# Minibinder against a DUF4142 domain-containing protein

The target is a DUF4142 domain-containing protein from Acetobacteroides; the sequence used here may be only one domain of it. DUF stands for "domain of unknown function". The binder is a 73-residue minibinder.

Target sequence: MKLPNLRSYALFLAVLLWAISASAGYSSIDRSGFYAAYTSASIDGINNFISKLENGSSSESKAFLGALLMRKSGLLNNKKEQLNLFKKGRMLLEKEIETSPNNAEFRFLRITIQEQAPKILGYNKNLEQDKKVLAKGFKDLNQETQKAILGYVQKSRLLKSTDLN

Starting binder sequence: MSRYQENLAELSPEEREEFLRELEEFLEDRGIDEDDLEEDDKEDVVILMWFDVFFNGGDPSSFSAQEIREALQ

Predicted starting complex, target first:
Amino acid sequence: MKLPNLRSYALFLAVLLWAISASAGYSSIDRSGFYAAYTSASIDGINNFISKLENGSSSESKAFLGALLMRKSGLLNNKKEQLNLFKKGRMLLEKEIETSPNNAEFRFLRITIQEQAPKILGYNKNLEQDKKVLAKGFKDLNQETQKAILGYVQKSRLLKSTDLN
Amino acid sequence: MSRYQENLAELSPEEREEFLRELEEFLEDRGIDEDDLEEDDKEDVVILMWFDVFFNGGDPSSFSAQEIREALQ
């Protein structure tokens, strides 16, 4: 009774701590807030979310920052700042995709930037592979991320809802 | 070969002709001589064309020649 109960508590506590870590989806990144900023035409909204990401060192923080910088660049009036910000954002996202090539969410972020880009930038080569990785990993994604992807499907020529089952 | 030249060569002949026409019009509308651009500048010009078409509705007056030259420095 006495000592076995203590061992049972230690095992239960260890499992609970592991479950808390796993369920914390410990990115700490608010997916709903991120995608609201990402799809907005509001520089202030984008800047607010950028400030939340700049102190993060995780792969997700860097990839999401890269995507937001590229979105922000399209809203700026200063051409040098637009170009520099787009290139910085592109470098951040590409680096995280290179490091984690099977991350379906990062591939989705790249699709949303590159699908409308002129072919001369060479982005058409990424779109089919990005679509394949996204389709394979879609069901494992955070539900808020899945919702954002399905929202994007409504306006995408590349992605169909049938690709994501 | 530069990234720009590799990408240009991979376009179909029709896509390449259309892109080169668009590039020529973009530069001509702004008084920029394409021969003054280095190869590294051409990718940057394409990015700026994309912003002009995608976000600004393709208004030639939105990008002055001085603003483009400063962006490329």

Both the structures and the binding outcomes in these notes are computed; none is measured.

The target site is built mostly from helices, with a loop at one edge. It offers two kinds of surface. One is greasy: Leu83, Phe86, Ile113, Ile120 and Leu121, with Ala117 and Pro118 close by. The other is strongly basic: Lys79, Lys80, Lys87, Arg90, Lys119 and Lys125.

The starting binder answers both. Its third helix carries Val46, Ile47, Trp50 and Phe51 onto the greasy patch, while Glu43 and Asp44 pair with target Arg90 and Lys87. Its first helix lies along target Ile120, and its last helix rests near target Lys79 and Lys80.

## p.Asn7Gly

p.Asn7Gly is likely a wash, so the starting design stays in place. Asn7 is on the binder's first helix, where its side chain hydrogen-bonds to the backbone of target Ile120 and Leu121 and rests against Ile120. Gly7 has no side chain to do either, and only grazes Ile120 and Gly122. The contacts alone would suggest a cost, and they don't explain why none is predicted.

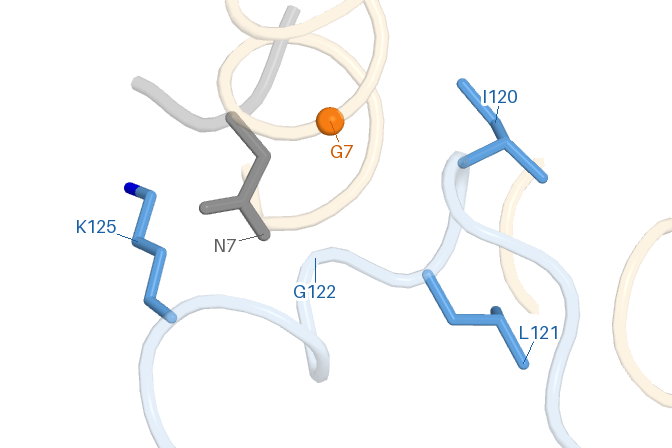
Close-up of p.Asn7Gly near target Ile120, Leu121, Gly122 and Lys125, with the old side chain gray, the new one orange and the target's residues blue. Dashes in these pictures mark polar contacts in a single prediction; the text follows the consensus of the predictions, so the two can differ.

## p.Arg3Asn

Benchmarked against the best design so far, the p.Arg3Asn variant is predicted to rank about equally for binding, and it is not carried forward. Arg3, near the start of the first helix, sits close to target Arg90, a positive charge facing another. Asn3 removes that clash but makes no lasting contact of its own. Nearby, binder Asn7 picks up a hydrogen bond to target Lys125. Relief from repulsion may be offset by the loss of a long side chain.

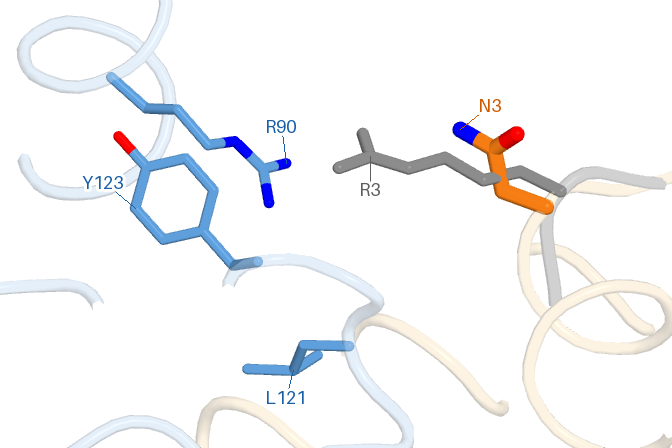
Close-up of p.Arg3Asn, with target Arg90, Leu121 and Tyr123 drawn.

## p.Glu67Tyr

Following p.Glu67Tyr, the modelled complex shows essentially unchanged binding, and the starting design remains the reference. Glu67, on the last helix, makes only slight contact with target Lys79, and Tyr67 makes none that lasts. The whole binder shifts. Phe51 gains target Ser73 and Asp52 gains a salt bridge with Lys79, while Phe54 loses Gln116, and both Phe63 and Ala71 lose Lys79. These gains and losses may roughly cancel.

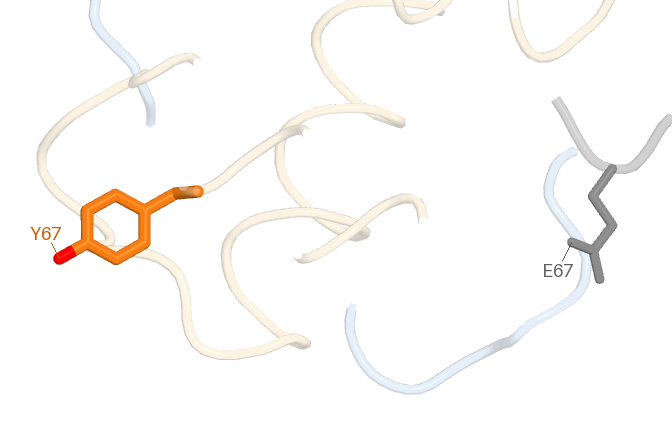
Close-up of p.Glu67Tyr, with the old binder laid onto the new pose and no target residue near enough to be drawn.

## p.Asp44Leu with p.Phe54Leu

The p.Asp44Leu and p.Phe54Leu variant — drop; it is predicted to bind the target far worse. Both replacements are on the third helix. Asp44 forms a salt bridge with target Lys87 and rests against Leu83, while Phe54 lies against Gln116. With both changed to leucine, the model no longer settles on a trustworthy arrangement, so there are no new contacts to interpret. Leucine cannot replace the charge of Asp44, a plausible cause, but this pair cannot show which replacement does the damage.

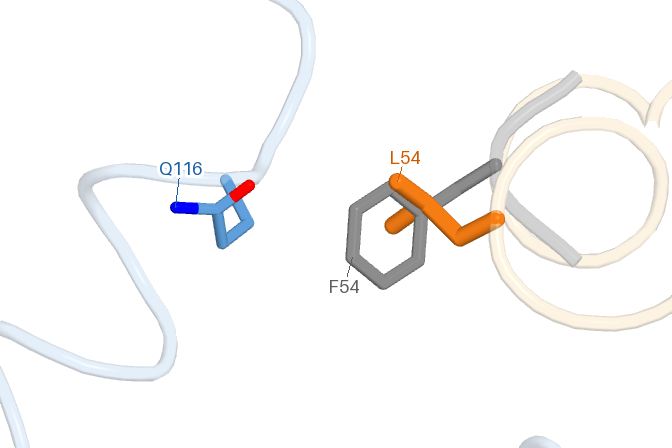
Close-up of p.Phe54Leu, with target Gln116 drawn.

## p.Phe51Tyr

As a result of p.Phe51Tyr, predicted affinity toward the target is neither clearly gained nor lost, and the replacement is set aside. Phe51, on the third helix, lies against target Gln82 and Phe86. Tyr51 keeps Phe86, lets go of Gln82, and adds Ser73 and Gly74, with a hydrogen bond to Ser73. Tyrosine keeps the aromatic ring and adds a polar hydroxyl, which probably explains why this spot tolerates it.

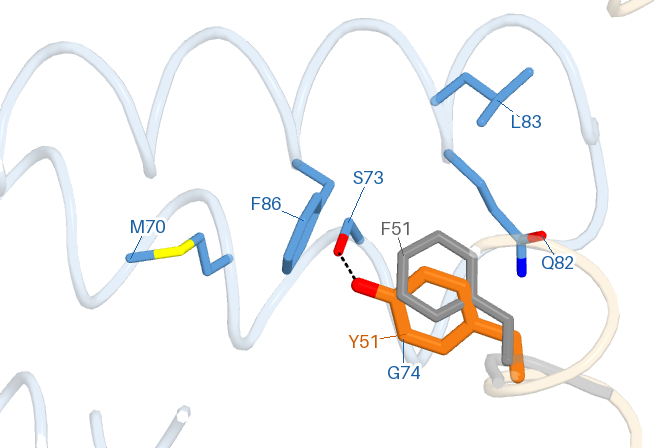
Close-up of p.Phe51Tyr among target Met70, Ser73, Gly74, Gln82, Leu83 and Phe86.

## p.Asp52Phe

With p.Asp52Phe, the binder is predicted to hold the target more firmly, and this variant becomes the best design so far. Position 52 is on the third helix, yet neither Asp52 nor Phe52 makes a lasting contact with the target. The changes appear in its neighbors: Ile47 now reaches target Lys87, and Phe51 reaches Ser73. The benefit may therefore be indirect, but the contacts don't establish how it arises.

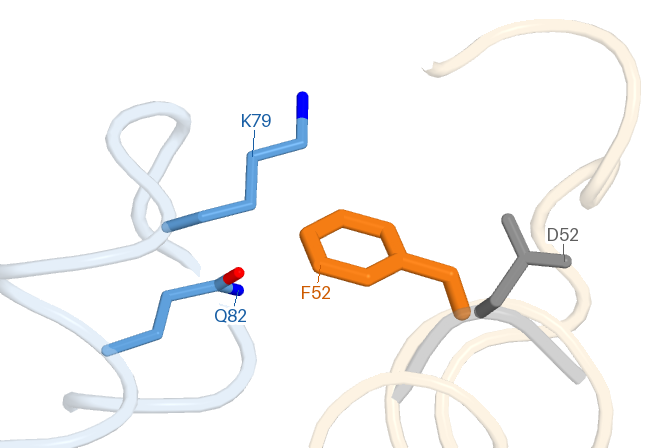
Close-up of p.Asp52Phe, with target Lys79 and Gln82 drawn.

## p.Asp44Leu

p.Asp44Leu is likely a large setback, now tested alone on the design carrying Phe52, which is retained. Asp44 again pairs with target Lys87 and touches Leu83. With Leu44, the model again finds no dependable placement for the binder. Leucine could still suit Leu83, but it has no negative charge for Lys87, and that is the likely problem. This variant shows that Asp44Leu is damaging by itself; it says nothing separate about Phe54Leu.

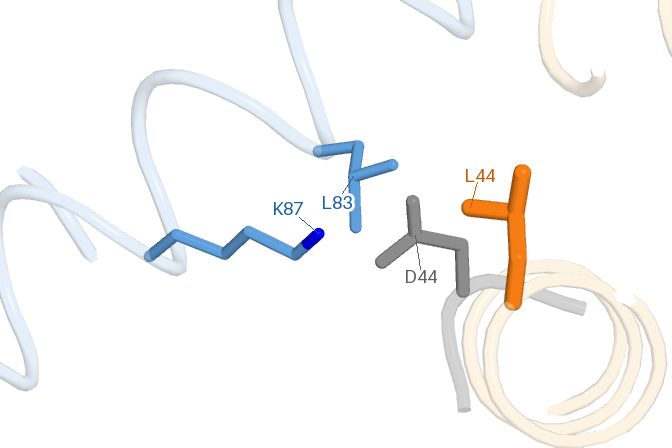
Close-up of p.Asp44Leu, with target Leu83 and Lys87 drawn.

## p.Arg3Ala

Benchmarked against the best design so far, the p.Arg3Ala variant is predicted to rank lower for binding, so Arg3 stays. Arg3 is still close to the like-charged target Arg90, and Ala3 touches nothing steadily. Removing the repulsion brings no predicted benefit here, just as it brought none with asparagine. Alanine is small and nonpolar, so it may give up more than asparagine does, though the two were tried on different versions of the binder.

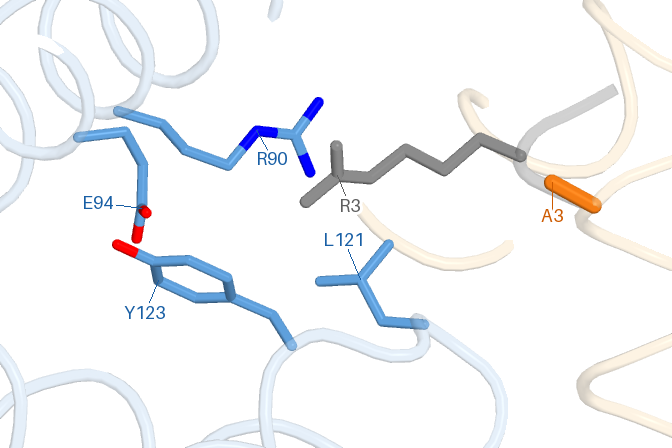
Close-up of p.Arg3Ala, with target Arg90, Glu94, Leu121 and Tyr123 drawn.

## p.Glu70Ser

Following p.Glu70Ser, the modelled complex shows impaired binding, and the replacement is not kept. Glu70 is on the last helix and only brushes target Lys80; Ser70 does much the same. Elsewhere, the backbone of binder Ser62 gains a hydrogen bond to Lys79, while Ile47 loses Lys87. Serine removes a negative charge from a neighborhood rich in lysine, which may weaken the general attraction even without a close contact.

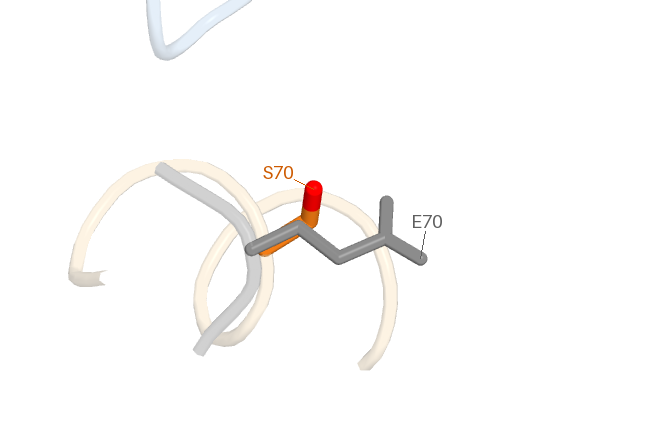
Close-up of p.Glu70Ser, with no target residue near enough to be drawn.

## p.Ala71Glu

The p.Ala71Glu variant — drop; it is predicted to bind the target worse, and Ala71 is retained. Ala71, on the last helix, nestles against target Lys79 and Lys80. A glutamate might be expected to attract those lysines, yet Glu71 makes no steady contact with them. Arg3 also moves away from Arg90, and Ile47 loses Lys87. The likeliest reading is that the larger side chain disturbs a close fit that alanine allows.

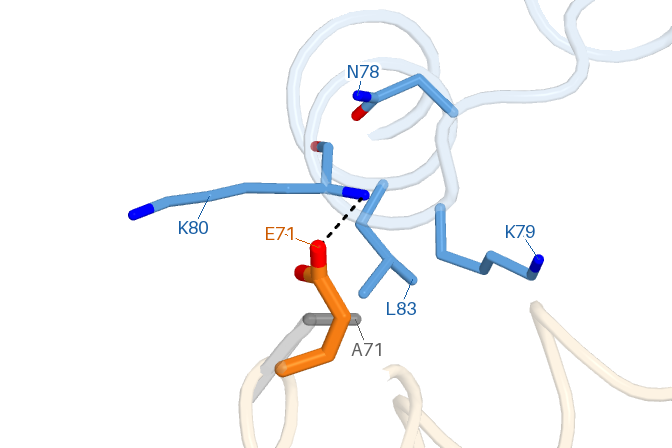
Close-up of p.Ala71Glu, with target Asn78, Lys79, Lys80 and Leu83 drawn.

## p.Ala71Trp

As a result of p.Ala71Trp, predicted affinity toward the target is lost by a wide margin, and the design with Ala71 continues. The starting point is the same: a small side chain against target Lys79 and Lys80. With Trp71, the model offers no reliable binding arrangement, so no replacement contacts can be read. Tryptophan is far bulkier than alanine, and crowding is the probable cause.

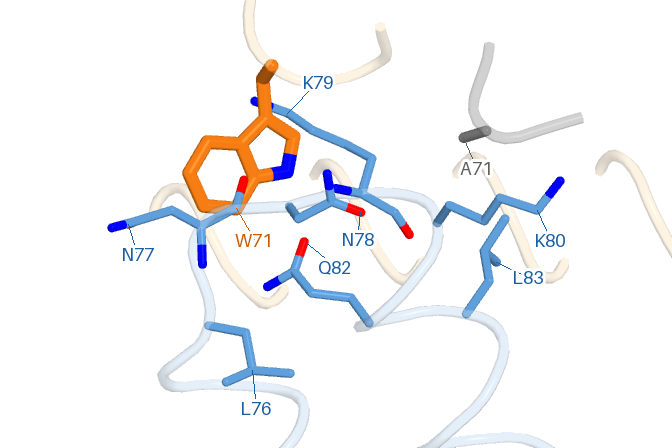
Close-up of p.Ala71Trp, laid onto the earlier design's pose, with target Leu76, Asn77, Asn78, Lys79, Lys80, Gln82 and Leu83 drawn.

## p.Glu15Pro

With p.Glu15Pro, the binder is predicted to hold the target less firmly, and Glu15 remains. This residue, on the second helix, forms a salt bridge with target Lys119; Pro15 touches nothing steadily. Val46 gains Pro118 and Trp50 gains Ile113, but Ile47 loses Lys87. Proline often disrupts helices and has no polar side chain to offer, so it is probably a poor choice here.

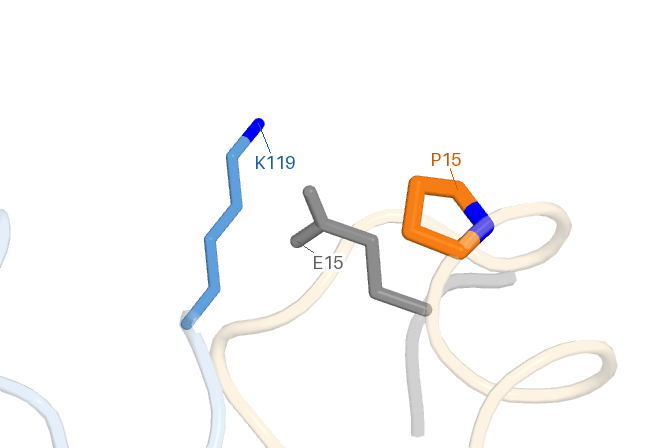
Close-up of p.Glu15Pro, with target Lys119 drawn.

## p.Asn7Val

p.Asn7Val is likely a setback, and Asn7 stays. Val7 cannot make the side-chain hydrogen bonds that Asn7 gives to the backbone of target Ile120 and Leu121, and it settles against Gly122 instead. Leu8 and Val46 also lose Ile120, and Leu11 loses Lys119. Arg3 moves near the like charge of Lys125, while the backbone of Ser62 bonds to Lys79. The missing hydrogen bonds cannot be the whole explanation, because glycine lacked them too at no clear predicted cost in the starting design.

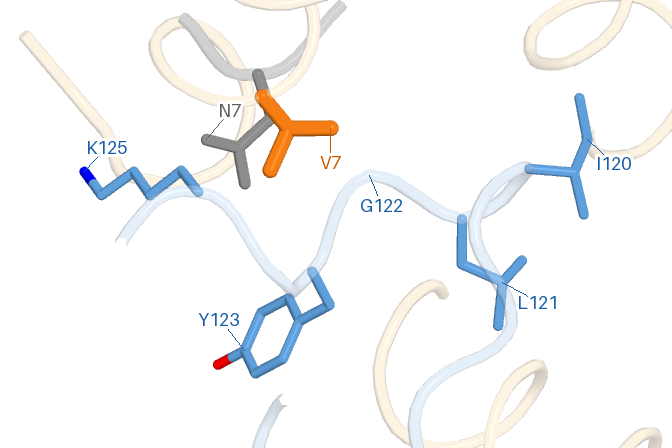
Close-up of p.Asn7Val, with target Ile120, Leu121, Gly122, Tyr123 and Lys125 drawn.

## p.Arg21Glu with p.Phe54Val

Benchmarked against the best design so far, the p.Arg21Glu and p.Phe54Val variant is predicted to rank higher for binding, so both replacements are carried forward with Phe52. Position 21, on the second helix, has no steady target contact before or after. On the third helix, Phe54 had none in this version, whereas Val54 rests against target Gln116 and Pro118. Glu18 and Glu22 gain Ile120, and Phe19 gains Leu121. In exchange, Asn7 and Leu8 give up contacts with Ile120. The smaller valine may fit better, but the two replacements were never separated.

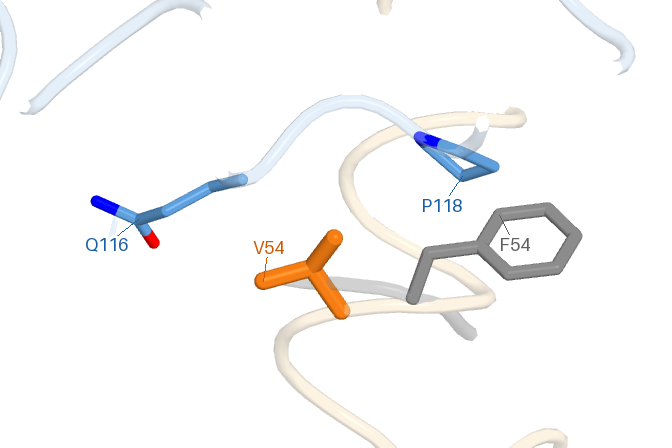
Close-up of p.Phe54Val, with target Gln116 and Pro118 drawn.

## p.Leu11Phe with p.Phe19Arg

Following p.Leu11Phe and p.Phe19Arg, the modelled complex shows severely impaired binding, and neither replacement is kept. Leu11, in the loop after the first helix, barely meets target Gly122, while Phe11 reaches Lys119 and Ile120. On the second helix, Phe19 lies against Leu121, but Arg19 moves to Ile120. Val46 and Phe51 gain contacts, while Glu18, Met49 and Val53 lose theirs. Putting a charge where an aromatic ring met a greasy residue may hurt, though the pair leaves the blame unassigned.

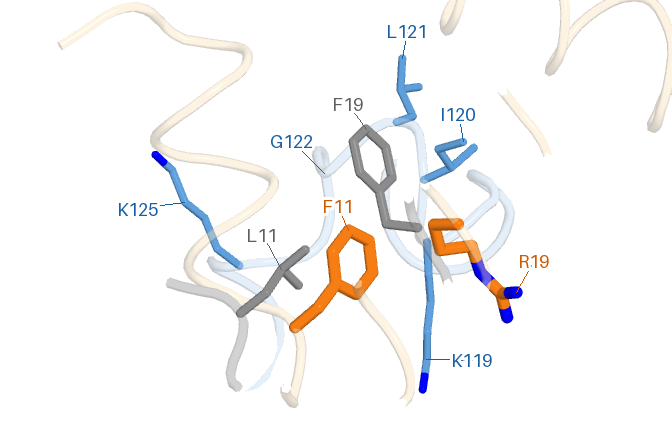
Close-up of p.Leu11Phe and p.Phe19Arg, with target Lys119, Ile120, Leu121, Gly122 and Lys125 drawn.

## p.Glu15Arg

The p.Glu15Arg variant — keeper; it is predicted to bind the target better and becomes the new best. In this version Glu15 no longer has a steady contact. Arg15 uses its side chain to hydrogen-bond to the backbone of target Lys119, despite the like charge of that lysine's own side chain. Asn7 also gains a hydrogen bond to the backbone of Tyr123, and Glu67 settles against Lys79. Arginine's long, polar side chain plausibly suits this exposed backbone.

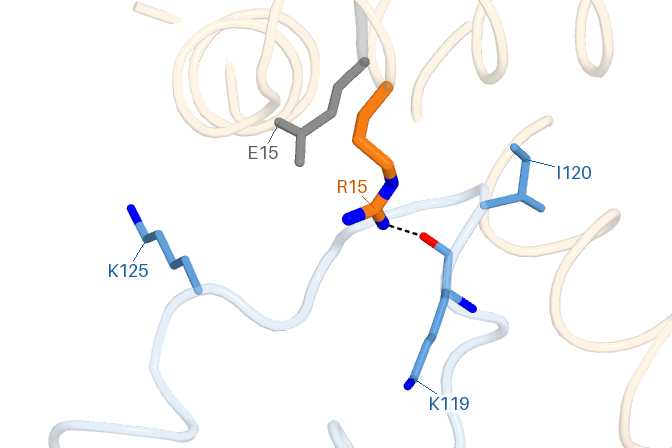
Close-up of p.Glu15Arg, with target Lys119, Ile120 and Lys125 drawn.

## The overall best design

The last variant is the overall best. It combines p.Asp52Phe, p.Arg21Glu, p.Phe54Val and p.Glu15Arg, and is predicted to bind far better than the starting design.

Final binder sequence: MSRYQENLAELSPERREEFLEELEEFLEDRGIDEDDLEEDDKEDVVILMWFFVVFNGGDPSSFSAQEIREALQ

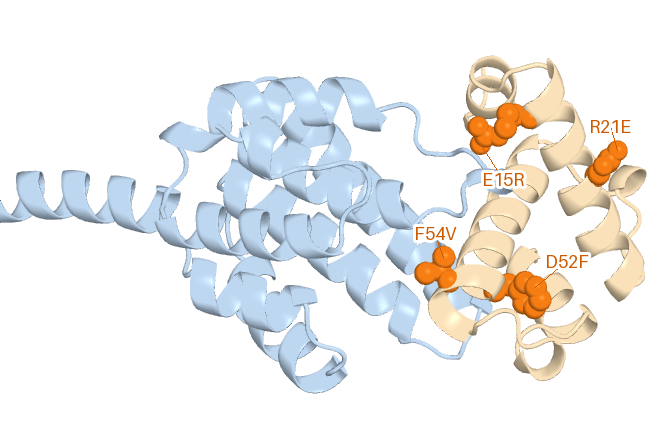
The whole final complex, target pale blue and binder pale orange, with the side chains that differ from the start shown as orange spheres.

## What this target wants from a binder

The predictions favor a greasy center framed by acidic side chains. On the binder's third helix, Ile47, Trp50 and Phe51 cover target Leu83, Phe86, Ile113 and Pro118. Position 51 appears to need an aromatic ring, since tyrosine does about as well as phenylalanine; Ile47 and Trp50 were never varied. Valine at 54 arrives in a favorable pair, so its own share is uncertain.

Around that center, the target's basic residues favor negative partners. Asp44, facing Lys87, is the clearest case: leucine there is predicted to be ruinous even alone. Glu43 pairs with Arg90 and Glu6 with Lys125, though neither was tested. Glu70 seems worth keeping near Lys80, while Glu67 is less critical, as tyrosine was tolerated in the starting design.

Charge matching is not the whole story. At 15, arginine is favored through the backbone of Lys119, and proline is best avoided. At 71, a small residue is favored beside Lys79 and Lys80; glutamate is predicted to hurt and tryptophan to hurt much more. At 7, asparagine is a sound choice and valine a poor one, with glycine neutral when tried. At 3, arginine is safer than alanine, and in the final model it also pairs with target Glu94.

Finally, phenylalanine at 52 is favored without touching the target, so a useful replacement need not sit at the contact surface. Changing Leu11 and Phe19 together to phenylalanine and arginine is best avoided, although which of the two does the harm remains open.